Tuning a helical minibinder against a Burkholderiales PAS protein

The surface covered by the binder ran from a helical stretch of the target, a PAS protein from Burkholderiales, across the face of a neighbouring sheet. Leucine, phenylalanine, valine and methionine made much of it hydrophobic, with arginines and glutamates close by. The binder was a 65-residue miniprotein that laid two helices on this surface. All structures and binding effects described here were computed, and none is an experimental finding.

Target sequence: MDNTARKLAEQSLREQQARFRAVFELTSEGMALLDGDLRCESVNAALAALTGCDADALLGSGFAERFADIGARLRKMTRARPRARFDAELPRADGSGLAVTVRATLERSEDGASYYALAMCAG

Starting binder: PSKEEQIAGLVAAVNKLFPEILALIKEKAENPGDGKLQDSLADQIDYKILEFDVDLFQLLKKVNQ

A model of the two together, with the target as the first chain:
Amino acid sequence: MDNTARKLAEQSLREQQARFRAVFELTSEGMALLDGDLRCESVNAALAALTGCDADALLGSGFAERFADIGARLRKMTRARPRARFDAELPRADGSGLAVTVRATLERSEDGASYYALAMCAG
Amino acid sequence: PSKEEQIAGLVAAVNKLFPEILALIKEKAENPGDGKLQDSLADQIDYKILEFDVDLFQLLKKVNQ
């Protein structure tokens, strides 16, 4: 990639990050992107509010360790059934449980890595 | 496809997703009394934002390779 092409790609990336942040933080639904090991790569403020955890505490954490029921259901997703919708109880930081509906999709990158993207809301 | 072609494809994908998300948000806001439509549009918006998240994450990784 030459210097001009790289600069254009970097400018486009910055623009898309700003657009993404705008819609990702505007939604009232809690959202996260997880890697193939169910570790949190991104999280919005709504998800932090639902869990009662700081967003920084969720980033890099294992979803299967913190939210075992949700993690187990995500692991049942397959390439043939890449979308799931299910009800779960979300453990909150204060020890209470919150009933949530979870929507999830399993995505594969071109290099074969898997990602889980999820949205959830109360009720 | 080359690295440059993969980047261009991801840029095109996210460029398409953003106006589609905005259009769905607008349609949802314009139809507050239709509960089935509200639920359907909420699902569609969620899946599009999630797709945007994945595509943008992949773009970030390709740019940094």

Each variant carried one mutation of the current lead, meaning the best design so far, which at first was the starting binder.

L56F enlarged a leucine in the binder's second helix that rested against target Q16, Q17 and F20. Think of it as a predicted downgrade to binding. The phenylalanine touched target L13 and Q17 but gave up Q16 and F20, and binder I21 lost its contact with target V23. The ring probably fitted this space less well than leucine did.

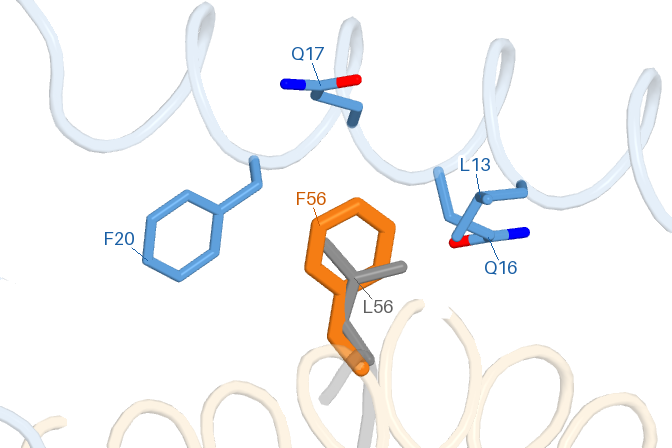
L56F beside target L13, Q16, Q17 and F20, with the old side chain in gray, the new one in orange and target residues in blue. Only one of the repeated predictions is pictured each time, with dashes for its possible hydrogen bonds; the discussion ignores those that don't recur across predictions.

F18Q changed the binder's first helix, where the phenylalanine lay against target R19 and V23. What followed for predicted binding was severe impairment. The binder could no longer be placed reliably, so there were no new contacts to inspect. A polar amide was presumably a poor substitute for a ring covering a valine and the carbon chain of an arginine.

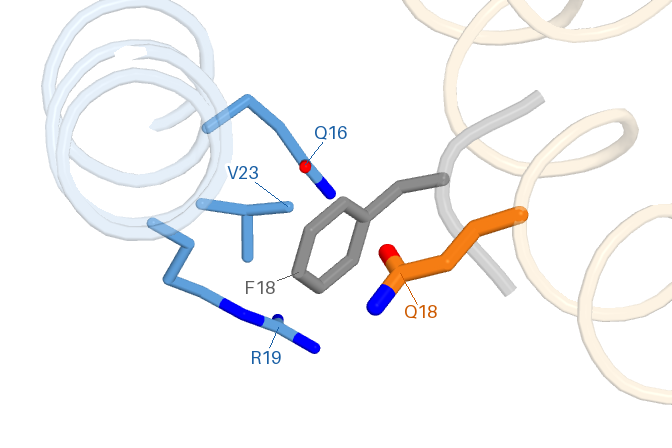
F18Q with target Q16, R19 and V23.

E4P replaced a glutamate near the start of the first helix that touched target M1 and hydrogen-bonded to its backbone. The model suggested that this left affinity far lower than before, and it gave no trustworthy arrangement of the complex. Losing the hydrogen bond or distorting the helix with proline could have been responsible, but the variant could not separate the two.

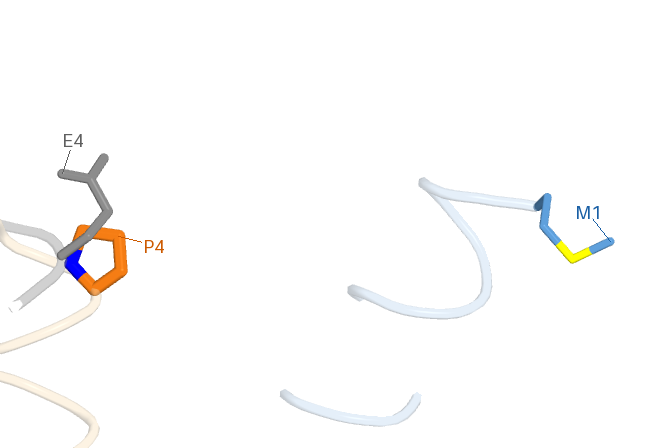
E4P next to target M1.

L56P put proline in place of the leucine that met target Q16, Q17 and F20. The computed binding outlook was strongly negative, and no dependable bound structure emerged. Proline lacks the backbone amide hydrogen that a helix uses for bonding, so it probably disturbed the second helix as well as removing the leucine's packing.

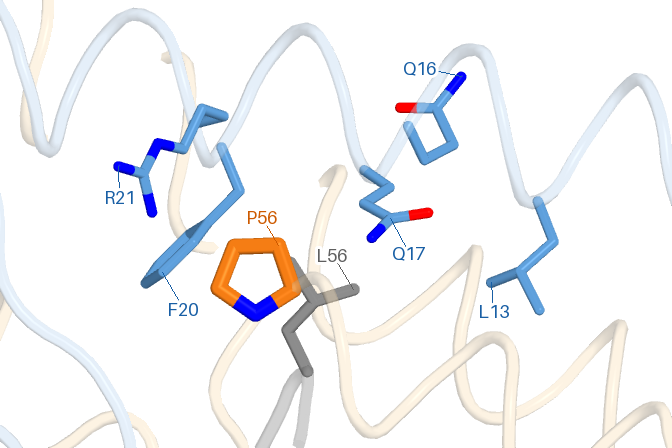
L56P among target L13, Q16, Q17, F20 and R21.

K61R exchanged one positive side chain for another late in the second helix, where the lysine only grazed target Y115. For binding to the target, it was predicted to be inconsequential. Arginine likewise just brushed Y115, and binder Q6 lost its contact with target E110. Such a conservative swap at the margin probably had little to offer.

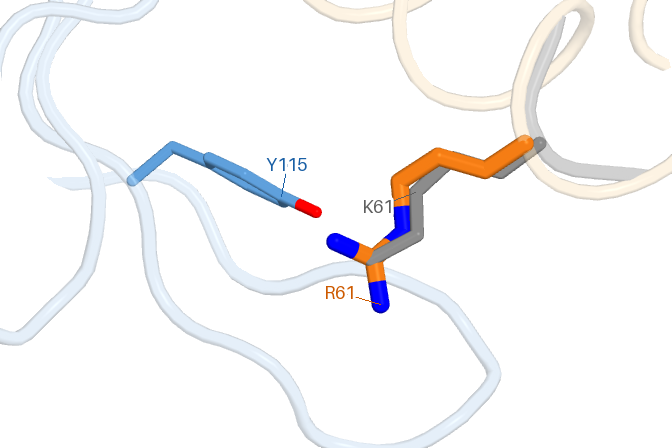
K61R near target Y115.

F52I removed a second-helix ring that sat against target R19, F20 and V23. With it in place, the modelled binder appeared to fall far short of the current lead, and its position on the target became uncertain. Isoleucine is also hydrophobic, which suggests that this site needed the reach or flat shape of phenylalanine. The starting binder remained the current lead.

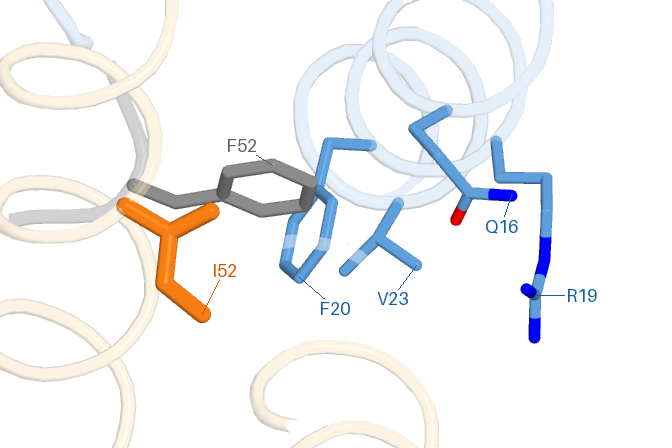
F52I with target Q16, R19, F20 and V23.

F57R altered a second-helix phenylalanine that faced the target's sheet at L33, E41 and Y115. Think of this one as a large upgrade to predicted binding. Arginine gave up L33, stayed against Y115 and formed a salt bridge with E41, and supplying a partner for that negative charge was the likely benefit. Contacts shifted farther away too: binder L22 and I25 reached target V23 and L26, respectively, and binder D39 paired with target R85, while some others, including binder D46 against target E29, disappeared. This variant became the current lead.

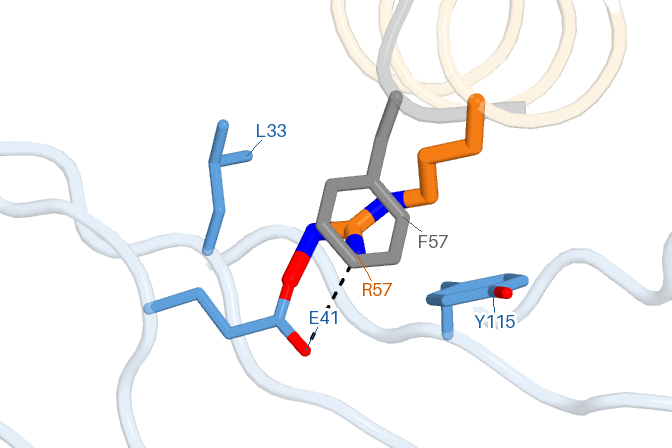
F57R facing target L33, E41 and Y115.

R57W then changed the same position, replacing the arginine that paired with target E41 and leaned on Y115. The computed consequence was a large impairment of binding. Tryptophan touched target L33 and Y115 but made no salt bridge, and the contacts just gained by binder L22, I25 and D39 were lost. With both aromatic residues well behind arginine, charge pairing seemed to matter more here than hydrophobic bulk. The binder kept R57.

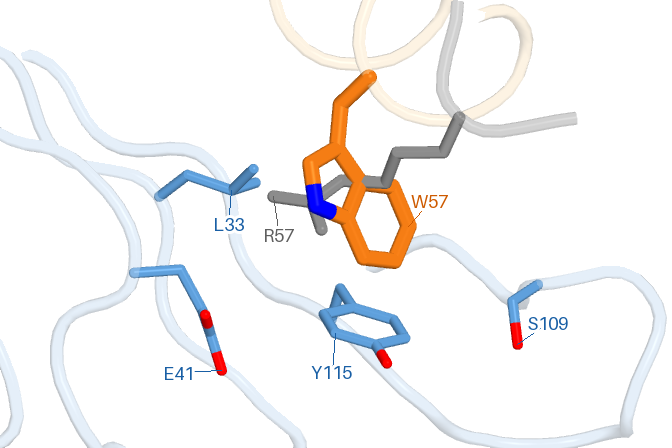
R57W with target L33, E41, S109 and Y115.

L60K placed a charge toward the end of the second helix, where leucine touched target L13. The model suggested that it left affinity higher than before. Lysine still lay against L13, as its long carbon chain allows, and no new partner appeared, so the contacts did not explain the gain. L60K joined F57R in the current lead.

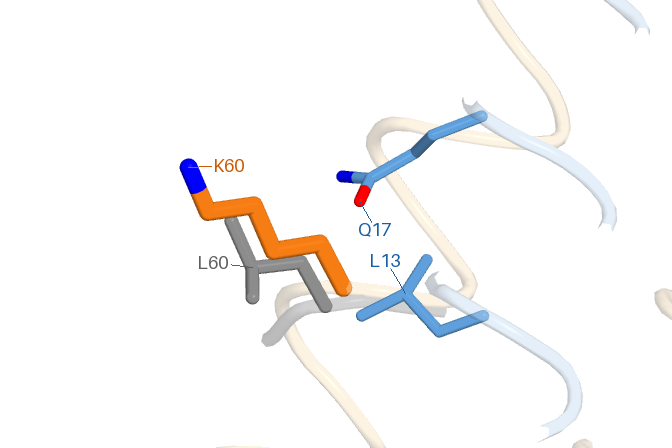
L60K beside target L13 and Q17.

D46F replaced a second-helix aspartate that formed a salt bridge with target R103 but also sat near the like charge of target E29. The predicted binding outlook was positive. The ring spread over the target's sheet, touching M31, R103, A104, T105, A117, L118 and A119. Elsewhere, binder I25 met target T27, binder K28 hydrogen-bonded to target S28, and binder D39 gained a backbone hydrogen bond with target R103, although binder L50 lost some of its packing. Covering the sheet and removing the repulsion probably outweighed the lost salt bridge. D46F was carried forward with F57R/L60K.

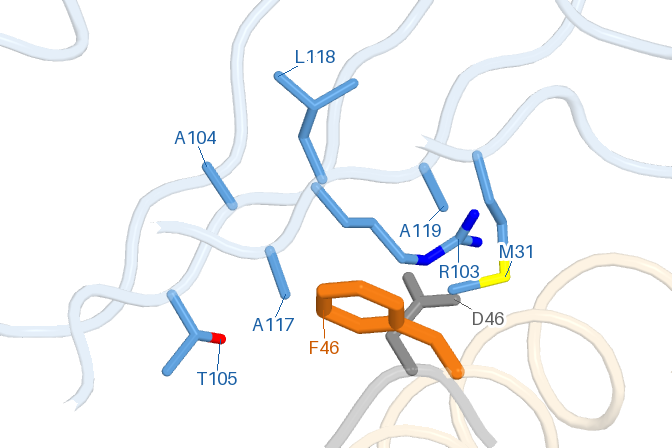
D46F over target M31, R103, A104, T105, A117, L118 and A119.

D39E lengthened an acid early in the second helix that formed salt bridges with target R85 and R103. For modelled binding, the extra carbon made no real difference. Glutamate kept the bridge to R85 and the backbone hydrogen bond with R103 but lost the bridge to R103, suggesting that this pairing was dispensable. The current lead was unchanged.

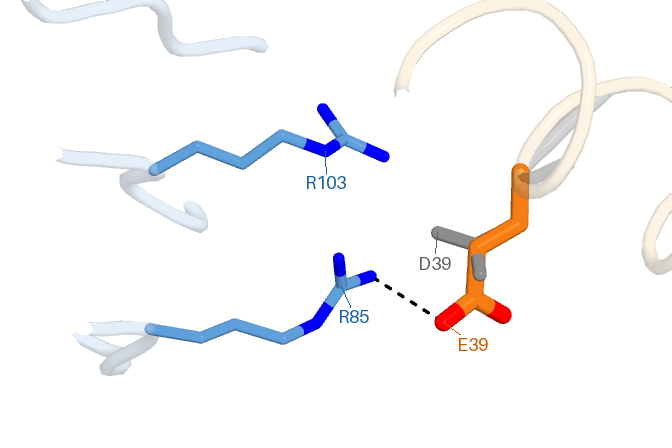
D39E with target R85 and R103.

L56P was tried again, now on the D46F/F57R/L60K background, where the leucine still met target Q16, Q17 and F20. With proline in place, the binder was predicted to underperform the current lead by a wide margin. Proline made no consistent contact with the target, and losses extended to the first helix, including the hydrogen bond from binder N15 to target Q16. Lost packing and a disturbed helix were again the likely causes.

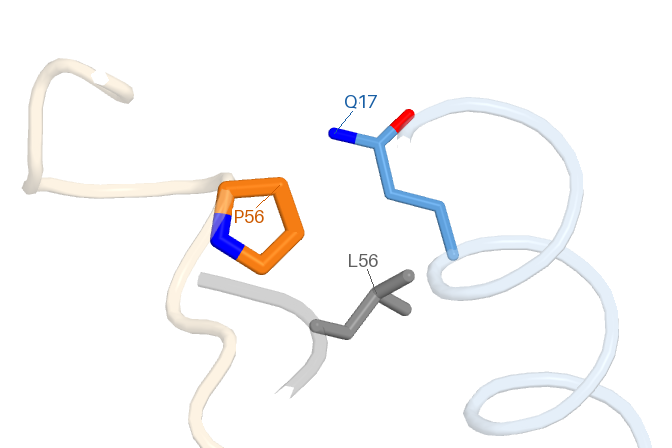
L56P near target Q17, with the previous binder superimposed on the new pose.

K60I returned a hydrophobic residue to the position where lysine lay against target L13. Think of it as a neutral mutation for predicted binding. Isoleucine also touched L13, while binder V54 lost contact with target E107. Because an uncharged residue matched lysine, positive charge alone was unlikely to explain lysine's advantage over leucine. The current lead kept K60.

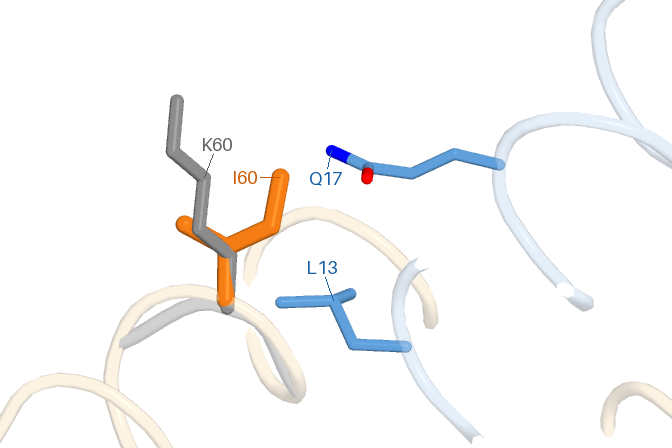
K60I beside target L13 and Q17.

F46H changed the binder ring that covered the target's sheet around M31, R103, T105 and A117 to A119. What followed in the prediction was no net effect on binding. Histidine gave up target M31 and A104 but stayed against R103 and A117 to A119, and it hydrogen-bonded to T105. Binder L50 also regained target Y115 and A117. These gains may have offset the smaller ring, and F46 was retained.

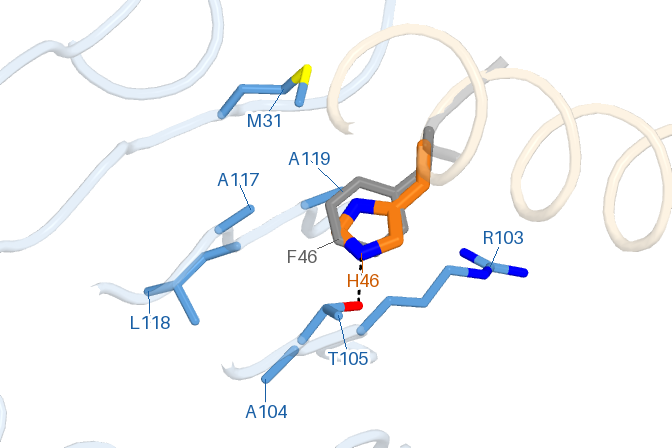
F46H over target M31, R103 to T105 and A117 to A119.

N15D made an acid of a first-helix asparagine that hydrogen-bonded to target Q16 and R19. The model suggested that affinity stayed about where it was. Aspartate kept the bond to Q16 and formed a salt bridge with R19. A charged group pays a price for shedding water, which may be why trading a hydrogen bond for an ion pair brought no clear gain.

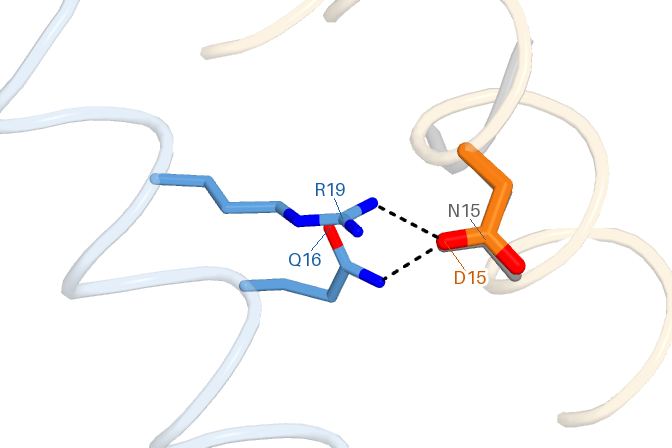
N15D with target Q16 and R19.

F46Y added a hydroxyl to the phenylalanine lying on target M31, R103 to T105 and A117 to A119. The computed binding outlook was neutral. Tyrosine preserved most of that packing and hydrogen-bonded to target T105 and to the backbones of T105 and A117. Since phenylalanine, histidine and tyrosine fared alike, a ring without a negative charge seemed to be the useful feature, with extra hydrogen bonds adding little.

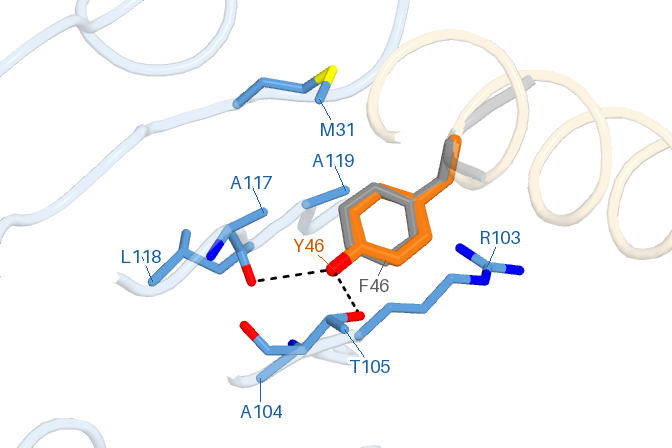
F46Y against target M31, R103 to T105 and A117 to A119.

V14L enlarged a first-helix valine that touched target Q16. For binding to the target, this was predicted to matter little. Leucine touched the same glutamine, while binder F52 lost contact with target R19 and V23. The extra bulk was apparently tolerated but found no new partner.

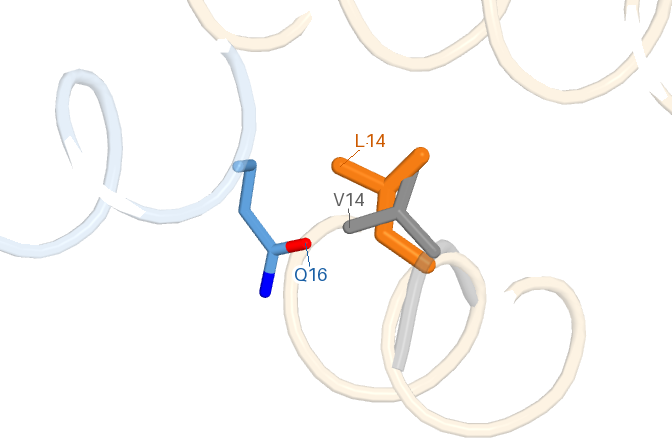
V14L next to target Q16.

D39Y removed the binder charge that paired with target R85 and R103. With tyrosine in place, the modelled binder appeared to match the current lead. The new side chain lay against R85 and hydrogen-bonded to it, the links to R103 disappeared, and binder L50 regained target A117. Together with D39E, this suggested that position 39 could engage R85 in several ways and did not require an acid.

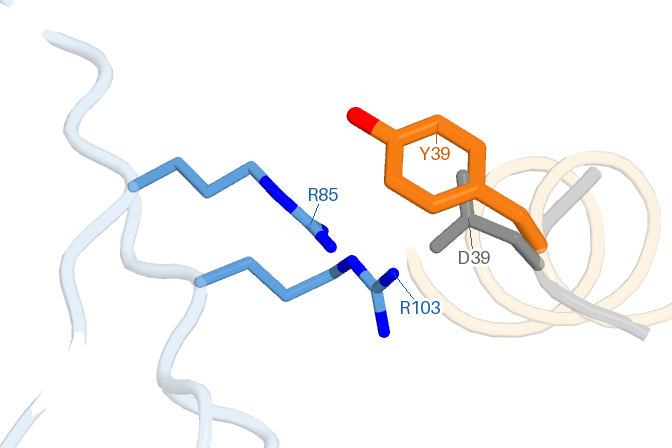
D39Y with target R85 and R103.

S2T added a methyl group in the binder's opening loop, where serine had no lasting contact with the target. Think of it as neutral for expected binding. Threonine made no lasting contact either, which probably explains the lack of effect.

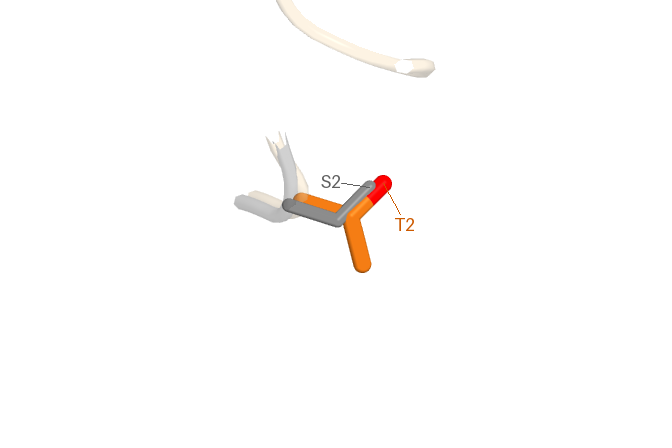
S2T, with no target residue near enough to be drawn.

The best design overall carried D46F/F57R/L60K. It was predicted to bind far better than the starting binder, and its interface was modelled with confidence.

Final binder: PSKEEQIAGLVAAVNKLFPEILALIKEKAENPGDGKLQDSLADQIFYKILEFDVDLRQLKKKVNQ

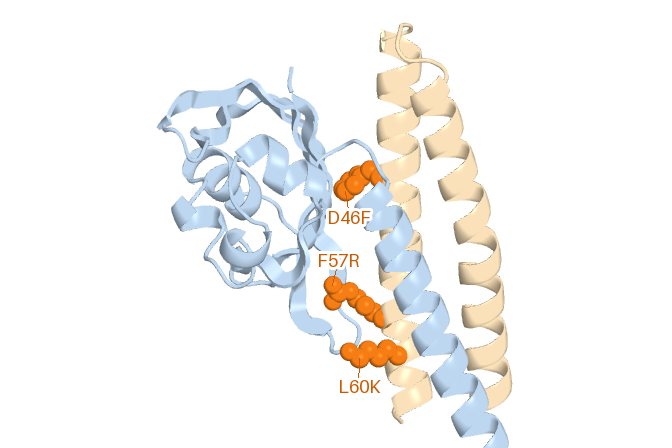
The whole final complex, with the target in pale blue, the binder in pale orange and the side chains of D46F/F57R/L60K as orange spheres.

Against the target's helix, the predictions favored well-fitted hydrophobic side chains: binder F18 on target R19 and V23, binder F52 on those residues and F20, and binder L56 on target Q16, Q17 and F20. Against the sheet, they favored arginine at binder position 57 to pair with target E41, the largest gain seen. They also favored a ring over aspartate at binder position 46, to cover the patch around target A117 to A119, with phenylalanine, histidine and tyrosine serving about equally. At binder position 60, beside target L13, lysine did better than leucine and isoleucine matched lysine, for reasons that remained unclear.

Binder positions 2, 14, 15, 39 and 61 accepted the substitutions tried without a predicted gain, even where a new salt bridge appeared. The predictions argued against proline at binder positions 4 and 56, a bulky phenylalanine at 56, phenylalanine or tryptophan at 57, and giving up the aromatic rings for glutamine at 18 or isoleucine at 52.